User: The target is the anti-anti-sigma regulatory factor from Thermaerobacter.

Target sequence: MDDVLQLPAGSGHRLLLNGDLDFERAERIAAALQRYAGGPVVLDLSRCQFIDSTGIGVLVDALRSYAARGIEVTAVRVRPAVFEVLEIVGAVDVFGRGLFEIVLDEGEDA

Starting nanobody, numbered sequentially: QVQLVESGGGMVQPGGSLRLSCAASGFTFSSHIMSWVRRAPGKGPEWVSTILLKEDSTYYADSVKGRFTISRDNAKNTLYLQMNSLKPEDTALYYCARLDINKEDYHPLDHWGQGTQVTVSS

Modelled complex:
């Protein structure tokens, strides 16, 4: 039922989005991402098969918010189709290609 | 039928300014992410700027940040690019582009206009 699973990862956490980042989930996911205030974070979108225009906004806002708050994002894990969308809109260029890890398998919740 | 028509290009000296417009029709403009892309002579496409659904959610390529401003007027179905402090390396054919995504047809589509030429030379 949770839209974002917070999992331990080294000295910080992996925030695993439990489904697509779309209009239906955008508000709840945005709130969950904003509530995070821990150490270094991996944003894990490996269960996200689809991202819509609202979802792109949520992701961009979260990355900007973490940067402004001094929270290190160590990786953004995305599937190829989502990466392509982010590349087309220029988000990959703006946040740095090395930030994005392209994955083929869905992330585990343990 | 989706149509994107760019205008406002021209010849200017270095340091000059131009404002590009992109008139959109055939779709719900306010529901789409829009981008500017440019093609310099002999080069492939270069992403310039994107505006999201929120009008103040904008971002830019490093090469134009601080000099260019993307904006939209959803009531007029028009996308803009204000270009200040133009440099010779900004010379290119400028296109507006639409990102079309939905769950039924998840294919980002690059609908492009025919472009408007910007030439910066002394």
């Amino acid at each position: 039922m949770d839209d974002v699973l917070q999992l331990p990862a080294g000295s910080g956490h992996r925030l695993l989005l439990n489904g697509d980042l779309d209009f239906e989930r955008a508000e709840r996911i945005a709130a969950a991402l904003q509530r995070y205030a821990g150490g270094p974070v991996v944003l894990d979108l490996s269960r996200c098969q689809f991202i819509d225009s609202t979802g792109i906004g949520v992701l961009v806002d979260a990355l900007r918010s973490y940067a402004a708050r001094g929270i290190e994002v160590t990786a953004v894990r995305v599937r190829p189709a989502v990466f392509e969308v982010l590349e087309i809109v220029g988000a990959v260029d703006v946040f740095g290609r090395g930030l994005f890890e392209i994955v083929l398998d869905e992330g585990e919740d343990a | 039928q989706v149509q994107l028509v760019e205008s406002g290009g021209g010849m200017v000296q270095p340091g000059g300014s131009l404002r590009l417009s992109c008139a959109a029709s055939g779709f719900t403009f306010s529901s789409h992410i829009m981008s500017w892309v440019r093609r310099a002579p002999g080069k492939g496409p270069e992403w310039v700027s994107t505006i999201l659904l929120k009008e103040d959610s904008t971002y830019y390529a490093d090469s134009v940040k601080g000099r260019f401003t993307i904006s939209r007027d959803n009531a007029k179905n028009t996308l803009y690019l204000q270009m200040n402090s133009l440099k010779p390396e900004d010379t290119a054919l400028y296109y507006c582009a639409r990102l079309d995504i939905n769950k039924e047809d998840y294919h980002p589509l690059d609908h492009w206009g025919q472009g408007t030429q910007v030439t910066v030379s002394s």

All structures and outcomes here are computed predictions, with nothing measured experimentally.

How does the first trial, p.Ile33Asn/p.Leu99Tyr in the binder, fare?

Reply: It comes out far behind the starting design in the prediction, with no reliable placement on the target. Binder Ile33 originally rests against target Ser53 and Ile56, and binder Leu99 against target Val89. Added polarity or bulk may disrupt this largely hydrophobic fit, but the replacements cannot be judged separately.

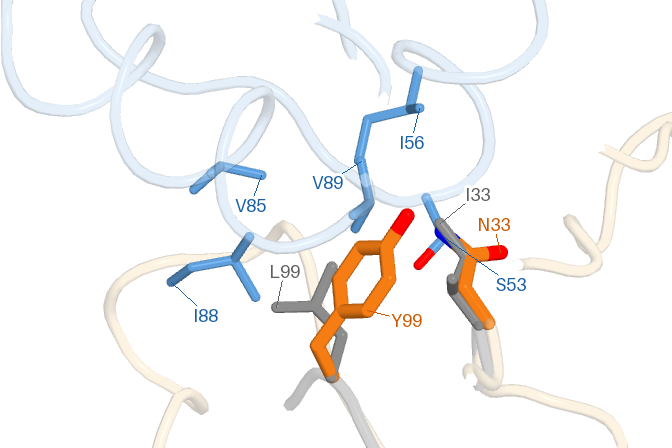
The p.Ile33Asn/p.Leu99Tyr variant is overlaid on the earlier pose, with old side chains gray, new ones orange, and target residues, including Ile56 and Val89, blue. Each close-up shows one of several predicted models, with close polar atoms joined by dashes; the text follows the consensus of the predictions, so the two can differ.

User: What about p.Phe29Ile in CDR1?

Reply: This falls far behind the incumbent, still the starting design. Binder Phe29 has no steady target contact and the variant cannot be placed confidently, so contacts do not explain the drop.

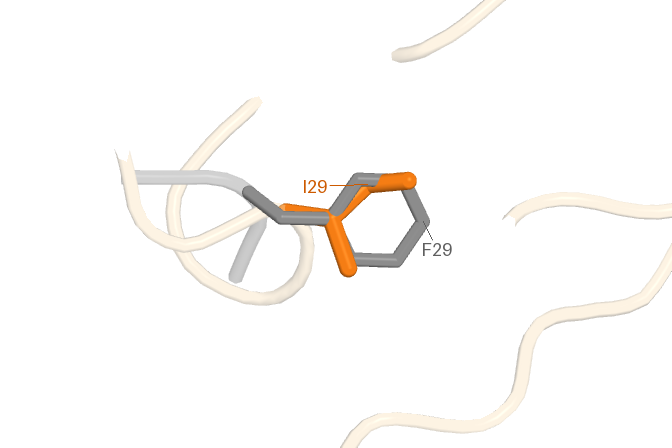
The p.Phe29Ile site has no target residue close enough to draw.

User: And p.Leu53Met/p.Tyr106Arg?

Reply: The prediction puts it behind. Binder residue 53 shifts from target Ser53 to Thr54. Binder Tyr106 lies against target Phe50, Ala81 and Val85, whereas arginine finds no lasting partner. Charge may suit that nonpolar patch poorly, though methionine could also contribute.

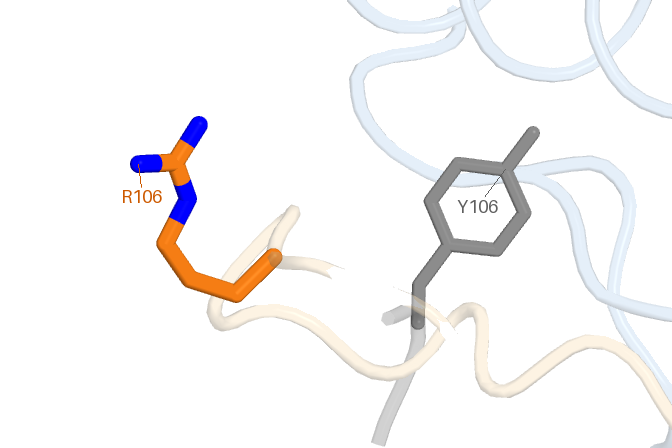
For p.Tyr106Arg, the old binder is overlaid on the new pose, with no target residue near enough to draw.

User: How does p.Leu53Ser/p.Thr58Trp do?

Reply: It comes out behind. The binder's smaller serine only grazes target Ser53, and its Trp58 merely brushes target Arg64, losing Thr58's backbone hydrogen bond. A new contact between binder Pro108 and target Glu84 apparently does not compensate.

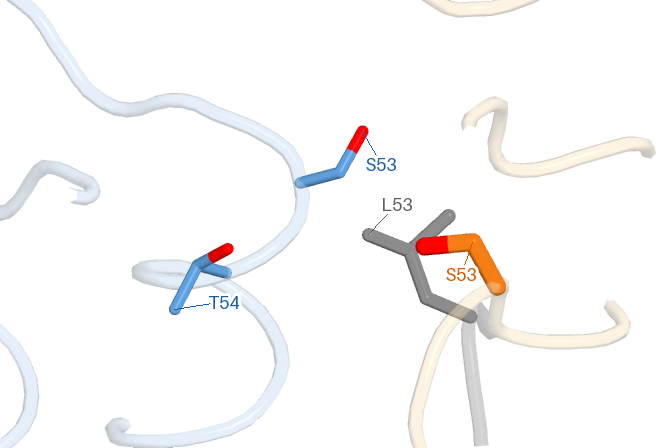
Replacement p.Leu53Ser appears beside target Ser53 and Thr54.

User: What happens with p.Ile101Pro/p.Asn102Asp in CDR3?

Reply: The pair comes out about level, and the incumbent stays. Binder Ile101 leans on target Asp52, while proline only skims Asp52 and Phe50. Binder residue 102 hardly reaches target Phe50 either way, suggesting that neither original side chain contributes much.

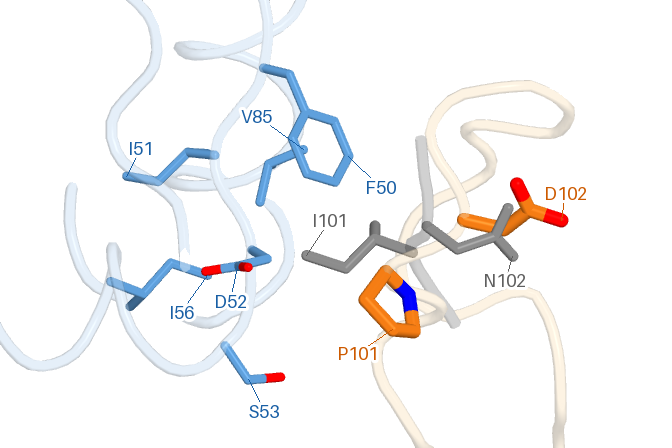
Target Phe50, Asp52 and Val85 are drawn around p.Ile101Pro/p.Asn102Asp.

User: And p.Tyr59Asp/p.Tyr106Ile?

Reply: That trial lands far behind, without a dependable pose. Binder Tyr59 hydrogen-bonds to the target's Val89 backbone and covers Val89, Gly90, Ala91 and Val94. Burying aspartate there is probably costly, but the binder's Tyr106 ring disappears too, leaving the cause uncertain.

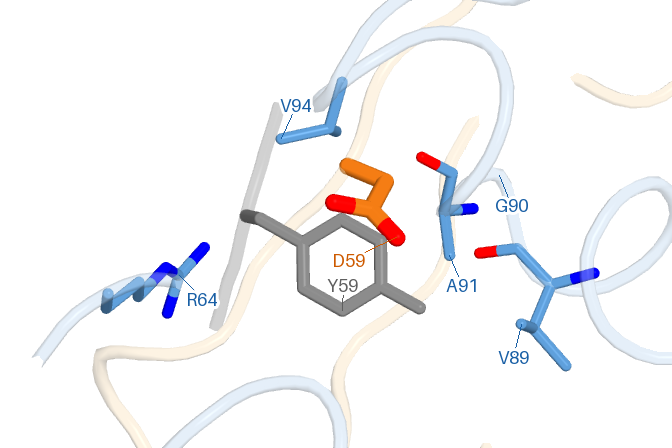
Replacement p.Tyr59Asp is shown with target Val89, Gly90, Ala91 and Val94.

User: What about p.Tyr59Trp?

Reply: It roughly ties in the prediction and is not kept. Tryptophan preserves the bond to target Val89 and reaches Ile56 and Val60 while leaving Ala91. Meanwhile, binder Leu52 loses target Val60, and binder Lys54 loses its salt bridge to target Asp61. Gains and losses plausibly cancel.

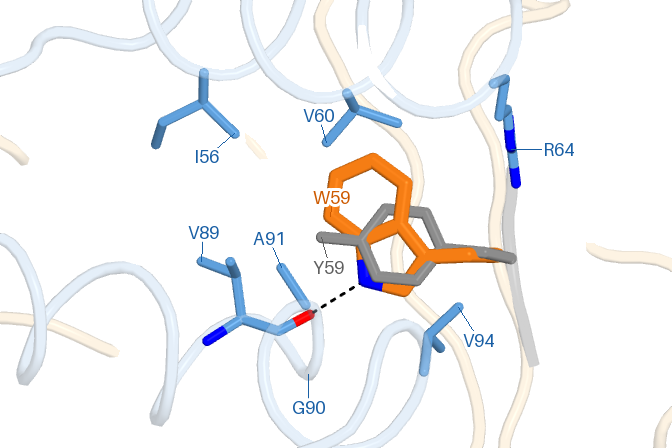
Target Ile56, Val60, Val89 and Val94 accompany p.Tyr59Trp.

User: How does p.Asn102His/p.Tyr106Arg compare?

Reply: It comes out far behind, and its placement is uncertain. Binder Asn102 has only a glancing contact with target Phe50 to lose. Both trials containing Arg106 trail, which casts suspicion on that charge, although neither isolates it.

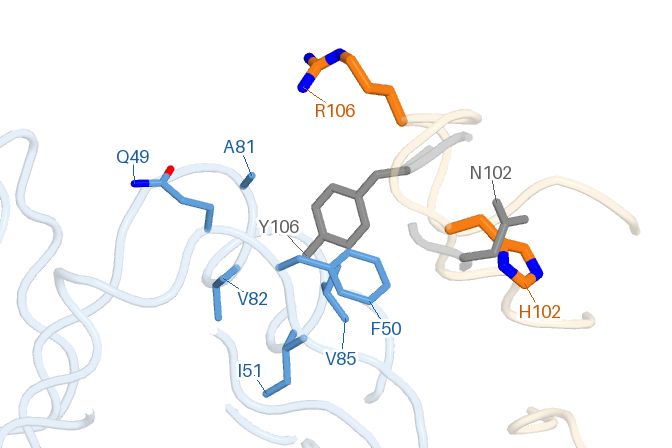
The pair p.Asn102His/p.Tyr106Arg appears near target Phe50, Ala81 and Val85.

User: And p.Leu52His in CDR2?

Reply: The prediction leaves it far behind, with no trustworthy pose. Binder Leu52 sits against Val60 on a target helix, and a polar, rigid histidine ring probably fits that hydrophobic spot poorly.

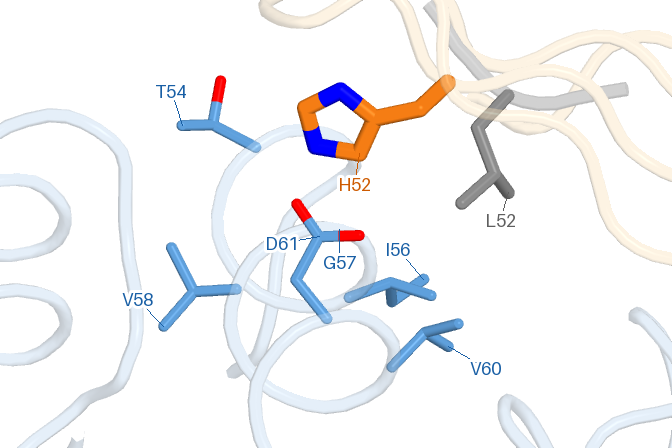
Replacement p.Leu52His is drawn with target Gly57, Val60 and Asp61.

User: What does p.Ile101Leu/p.Lys103Arg do?

Reply: It comes out ahead in the prediction and becomes the incumbent. Binder Leu101 keeps the contact with target Asp52 and adds Phe50 and Val85. Binder Arg103, like lysine, forms salt bridges with target Asp20 and Asp22 and lies against Phe50. Leucine's branching farther from the backbone may improve the fit, though either replacement could supply the gain.

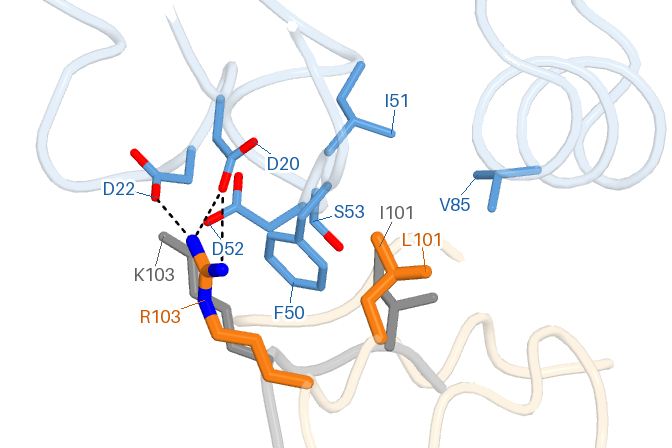
Target Asp20, Asp22, Phe50 and Val85 are shown around p.Ile101Leu/p.Lys103Arg.

User: How about p.Leu53Glu?

Reply: It drops far behind the new incumbent and lacks a convincing pose. Binder Leu53 contacts target Ser53, next to Asp52, so a negative charge may be unwelcome there.

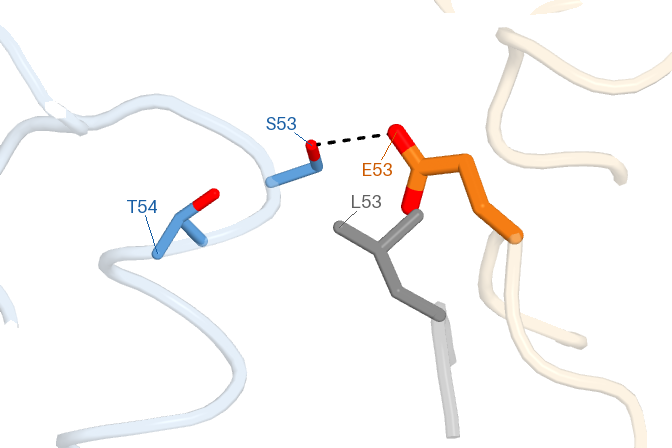
Replacement p.Leu53Glu appears with target Ser53 and Thr54.

User: And p.Thr50Met?

Reply: This comes out far behind, with no settled placement. Binder Thr50 nestles against target Val89 and hydrogen-bonds to its backbone. Methionine lacks the hydroxyl and is probably too long for the space.

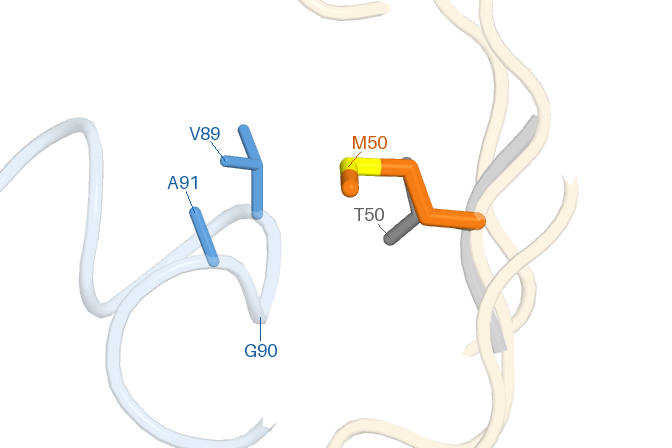
Target Val89, Gly90 and Ala91 are drawn beside p.Thr50Met.

User: Where does p.Leu53His/p.Tyr59Phe land?

Reply: Far behind in the prediction. Binder His53 still meets target Ser53. Binder Phe59, lacking a hydroxyl, loses the hydrogen bond to target Val89 and trades Gly90 and Val94 for Val60 and Arg64. Binder Ile33 also parts from target Ile56. The missing bond is a plausible cause, but histidine may share responsibility.

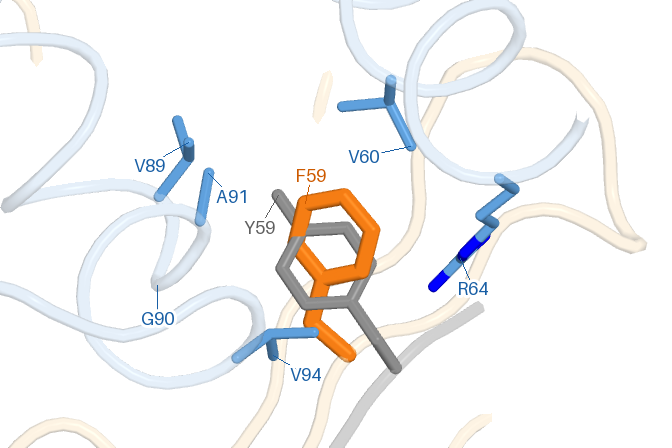
Replacement p.Tyr59Phe is shown among target Val60, Arg64, Val89 and Val94.

User: What about p.Arg103Leu?

Reply: It finishes far behind and cannot be placed reliably. Leucine cannot reproduce arginine's salt bridges to target Asp20 and Asp22, and a purely hydrophobic side chain probably suits those acidic surroundings poorly.

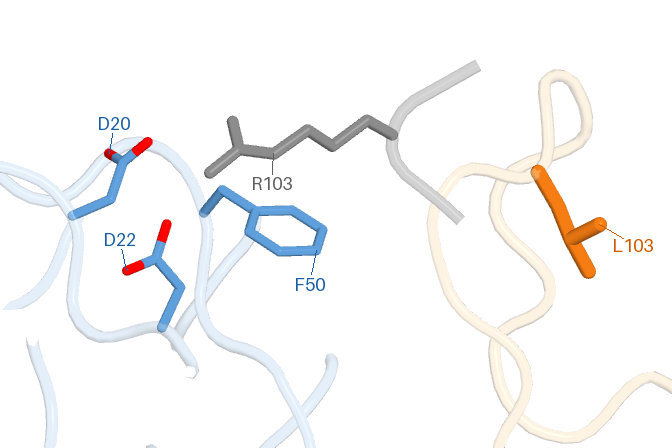
The p.Arg103Leu variant is overlaid on the earlier pose near target Asp20, Asp22 and Phe50.

User: How does p.Phe29Ile fare on the present incumbent?

Reply: This time it comes out ahead and is carried forward. Neither side chain steadily touches the target, so contacts offer no explanation. The same replacement trails badly before the binder has Leu101 and Arg103, suggesting that its predicted effect depends on the surrounding sequence.

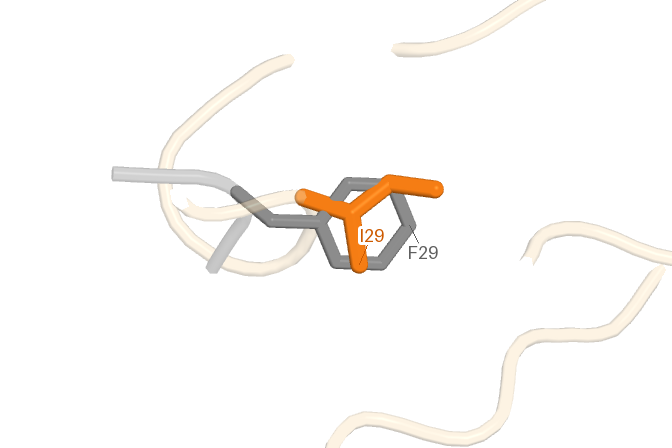
Replacement p.Phe29Ile is shown with no target residue within drawing range.

User: And p.Pro108Gly/p.Asp110Leu?

Reply: The prediction puts this pair ahead, making it the incumbent. Binder Gly108 retains little of proline's contact with target Val85 and Ile88, but binder Leu110 meets Ile88, whereas aspartate has no steady partner. Binder Tyr106 gains target Ile51 and Val82, and binder Ile33 gains target Val89. In exchange, binder Arg103 loses its salt bridges and binder Leu109 leaves target Ile88. Glycine may let CDR3 settle into a better hydrophobic fit, though neither replacement is tested alone.

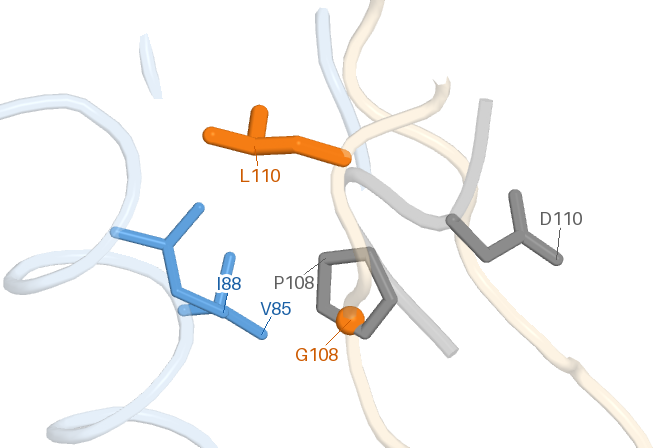
Target Val85 and Ile88 appear beside p.Pro108Gly/p.Asp110Leu.

User: What happens with p.Leu99Met/p.Leu101Ile?

Reply: It comes out far behind. Binder Met99 reaches target Val85 and Ile88 as well as Val89, binder Ile101 adds target Phe50, and the binder's Arg103 salt bridges return. However, binder Tyr106 loses target Ile51 and Val82. These mixed changes do not readily explain so large a drop.

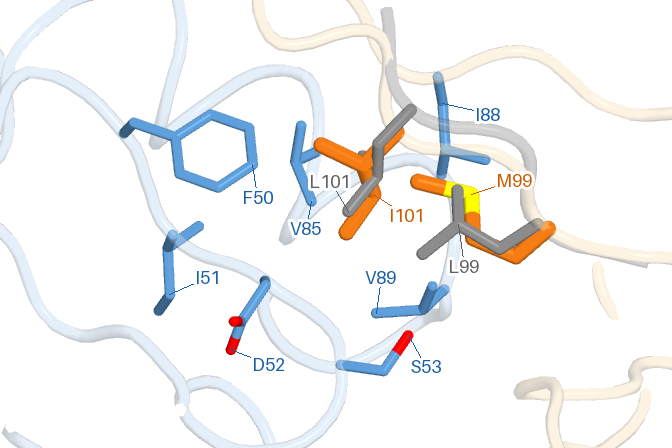
The pair p.Leu99Met/p.Leu101Ile is drawn with target Phe50, Val85, Ile88 and Val89.

User: And p.Tyr106Gly?

Reply: It is about even in the prediction, so the incumbent stands. Glycine gives up tyrosine's broad contact around target Phe50 and Val85 and its hydrogen bond to the target's Ile51 backbone. Other residues may compensate: binder Leu101 gains target Phe50, binder Arg103 pairs with target Asp22, and binder His107 hydrogen-bonds to target Glu84.

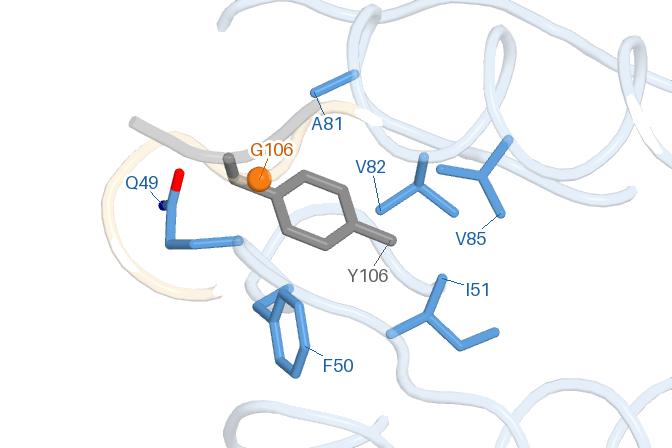
Target Gln49, Phe50, Ile51 and Val85 are shown around p.Tyr106Gly.

User: Which design is best overall?

Reply: The one carrying p.Phe29Ile/p.Ile101Leu/p.Lys103Arg/p.Pro108Gly/p.Asp110Leu comes out far ahead of the start, with a confidently predicted interface.

Its sequence: QVQLVESGGGMVQPGGSLRLSCAASGFTISSHIMSWVRRAPGKGPEWVSTILLKEDSTYYADSVKGRFTISRDNAKNTLYLQMNSLKPEDTALYYCARLDLNREDYHGLLHWGQGTQVTVSS

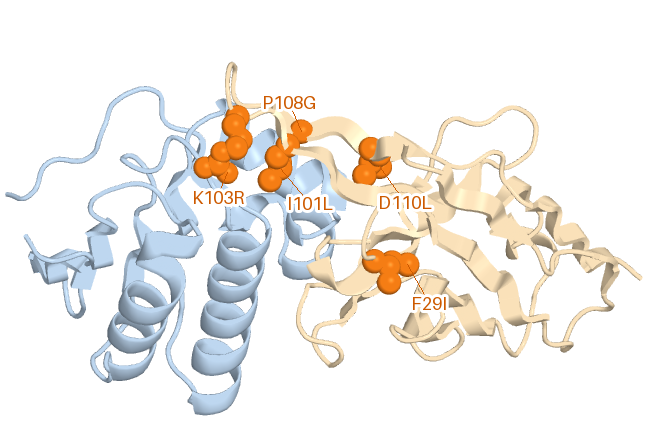
The whole final complex shows the target in pale blue, the binder in pale orange, and side chains differing from the start as orange spheres.

User: What does this target want from a binder?

Reply: The predictions favor hydrophobic cover around target Val89, combined with hydrogen bonds to its backbone from binder Trp47, Thr50 and Tyr59. Binder position 50 appears to need a small polar side chain, and 59 an aromatic hydrogen-bond donor, either tyrosine or tryptophan.

Around that center, they favor aliphatic binder residues: Ile33, Leu52 and Leu53 along the target helix bearing Ser53, Ile56 and Val60, and Leu99, Leu101 and Leu110 against target Val89, Val85 and Ile88, respectively. Binder Lys54 and Thr58 add polar links to target Asp61 and Arg64. Binder position 103 does best with a long, positive side chain, even though its salt bridges come and go. The binder's Gly108 and Leu110 are supported only as a pair, and its Tyr106, despite broad contact, can give way to glycine in the final design.

In the binder, the predictions argue against methionine at 50, histidine at 52, glutamate at 53 and leucine at 103. Less certainly, because the evidence comes from paired replacements, they also disfavor charge at 59 or 106, where the target's surface is largely nonpolar.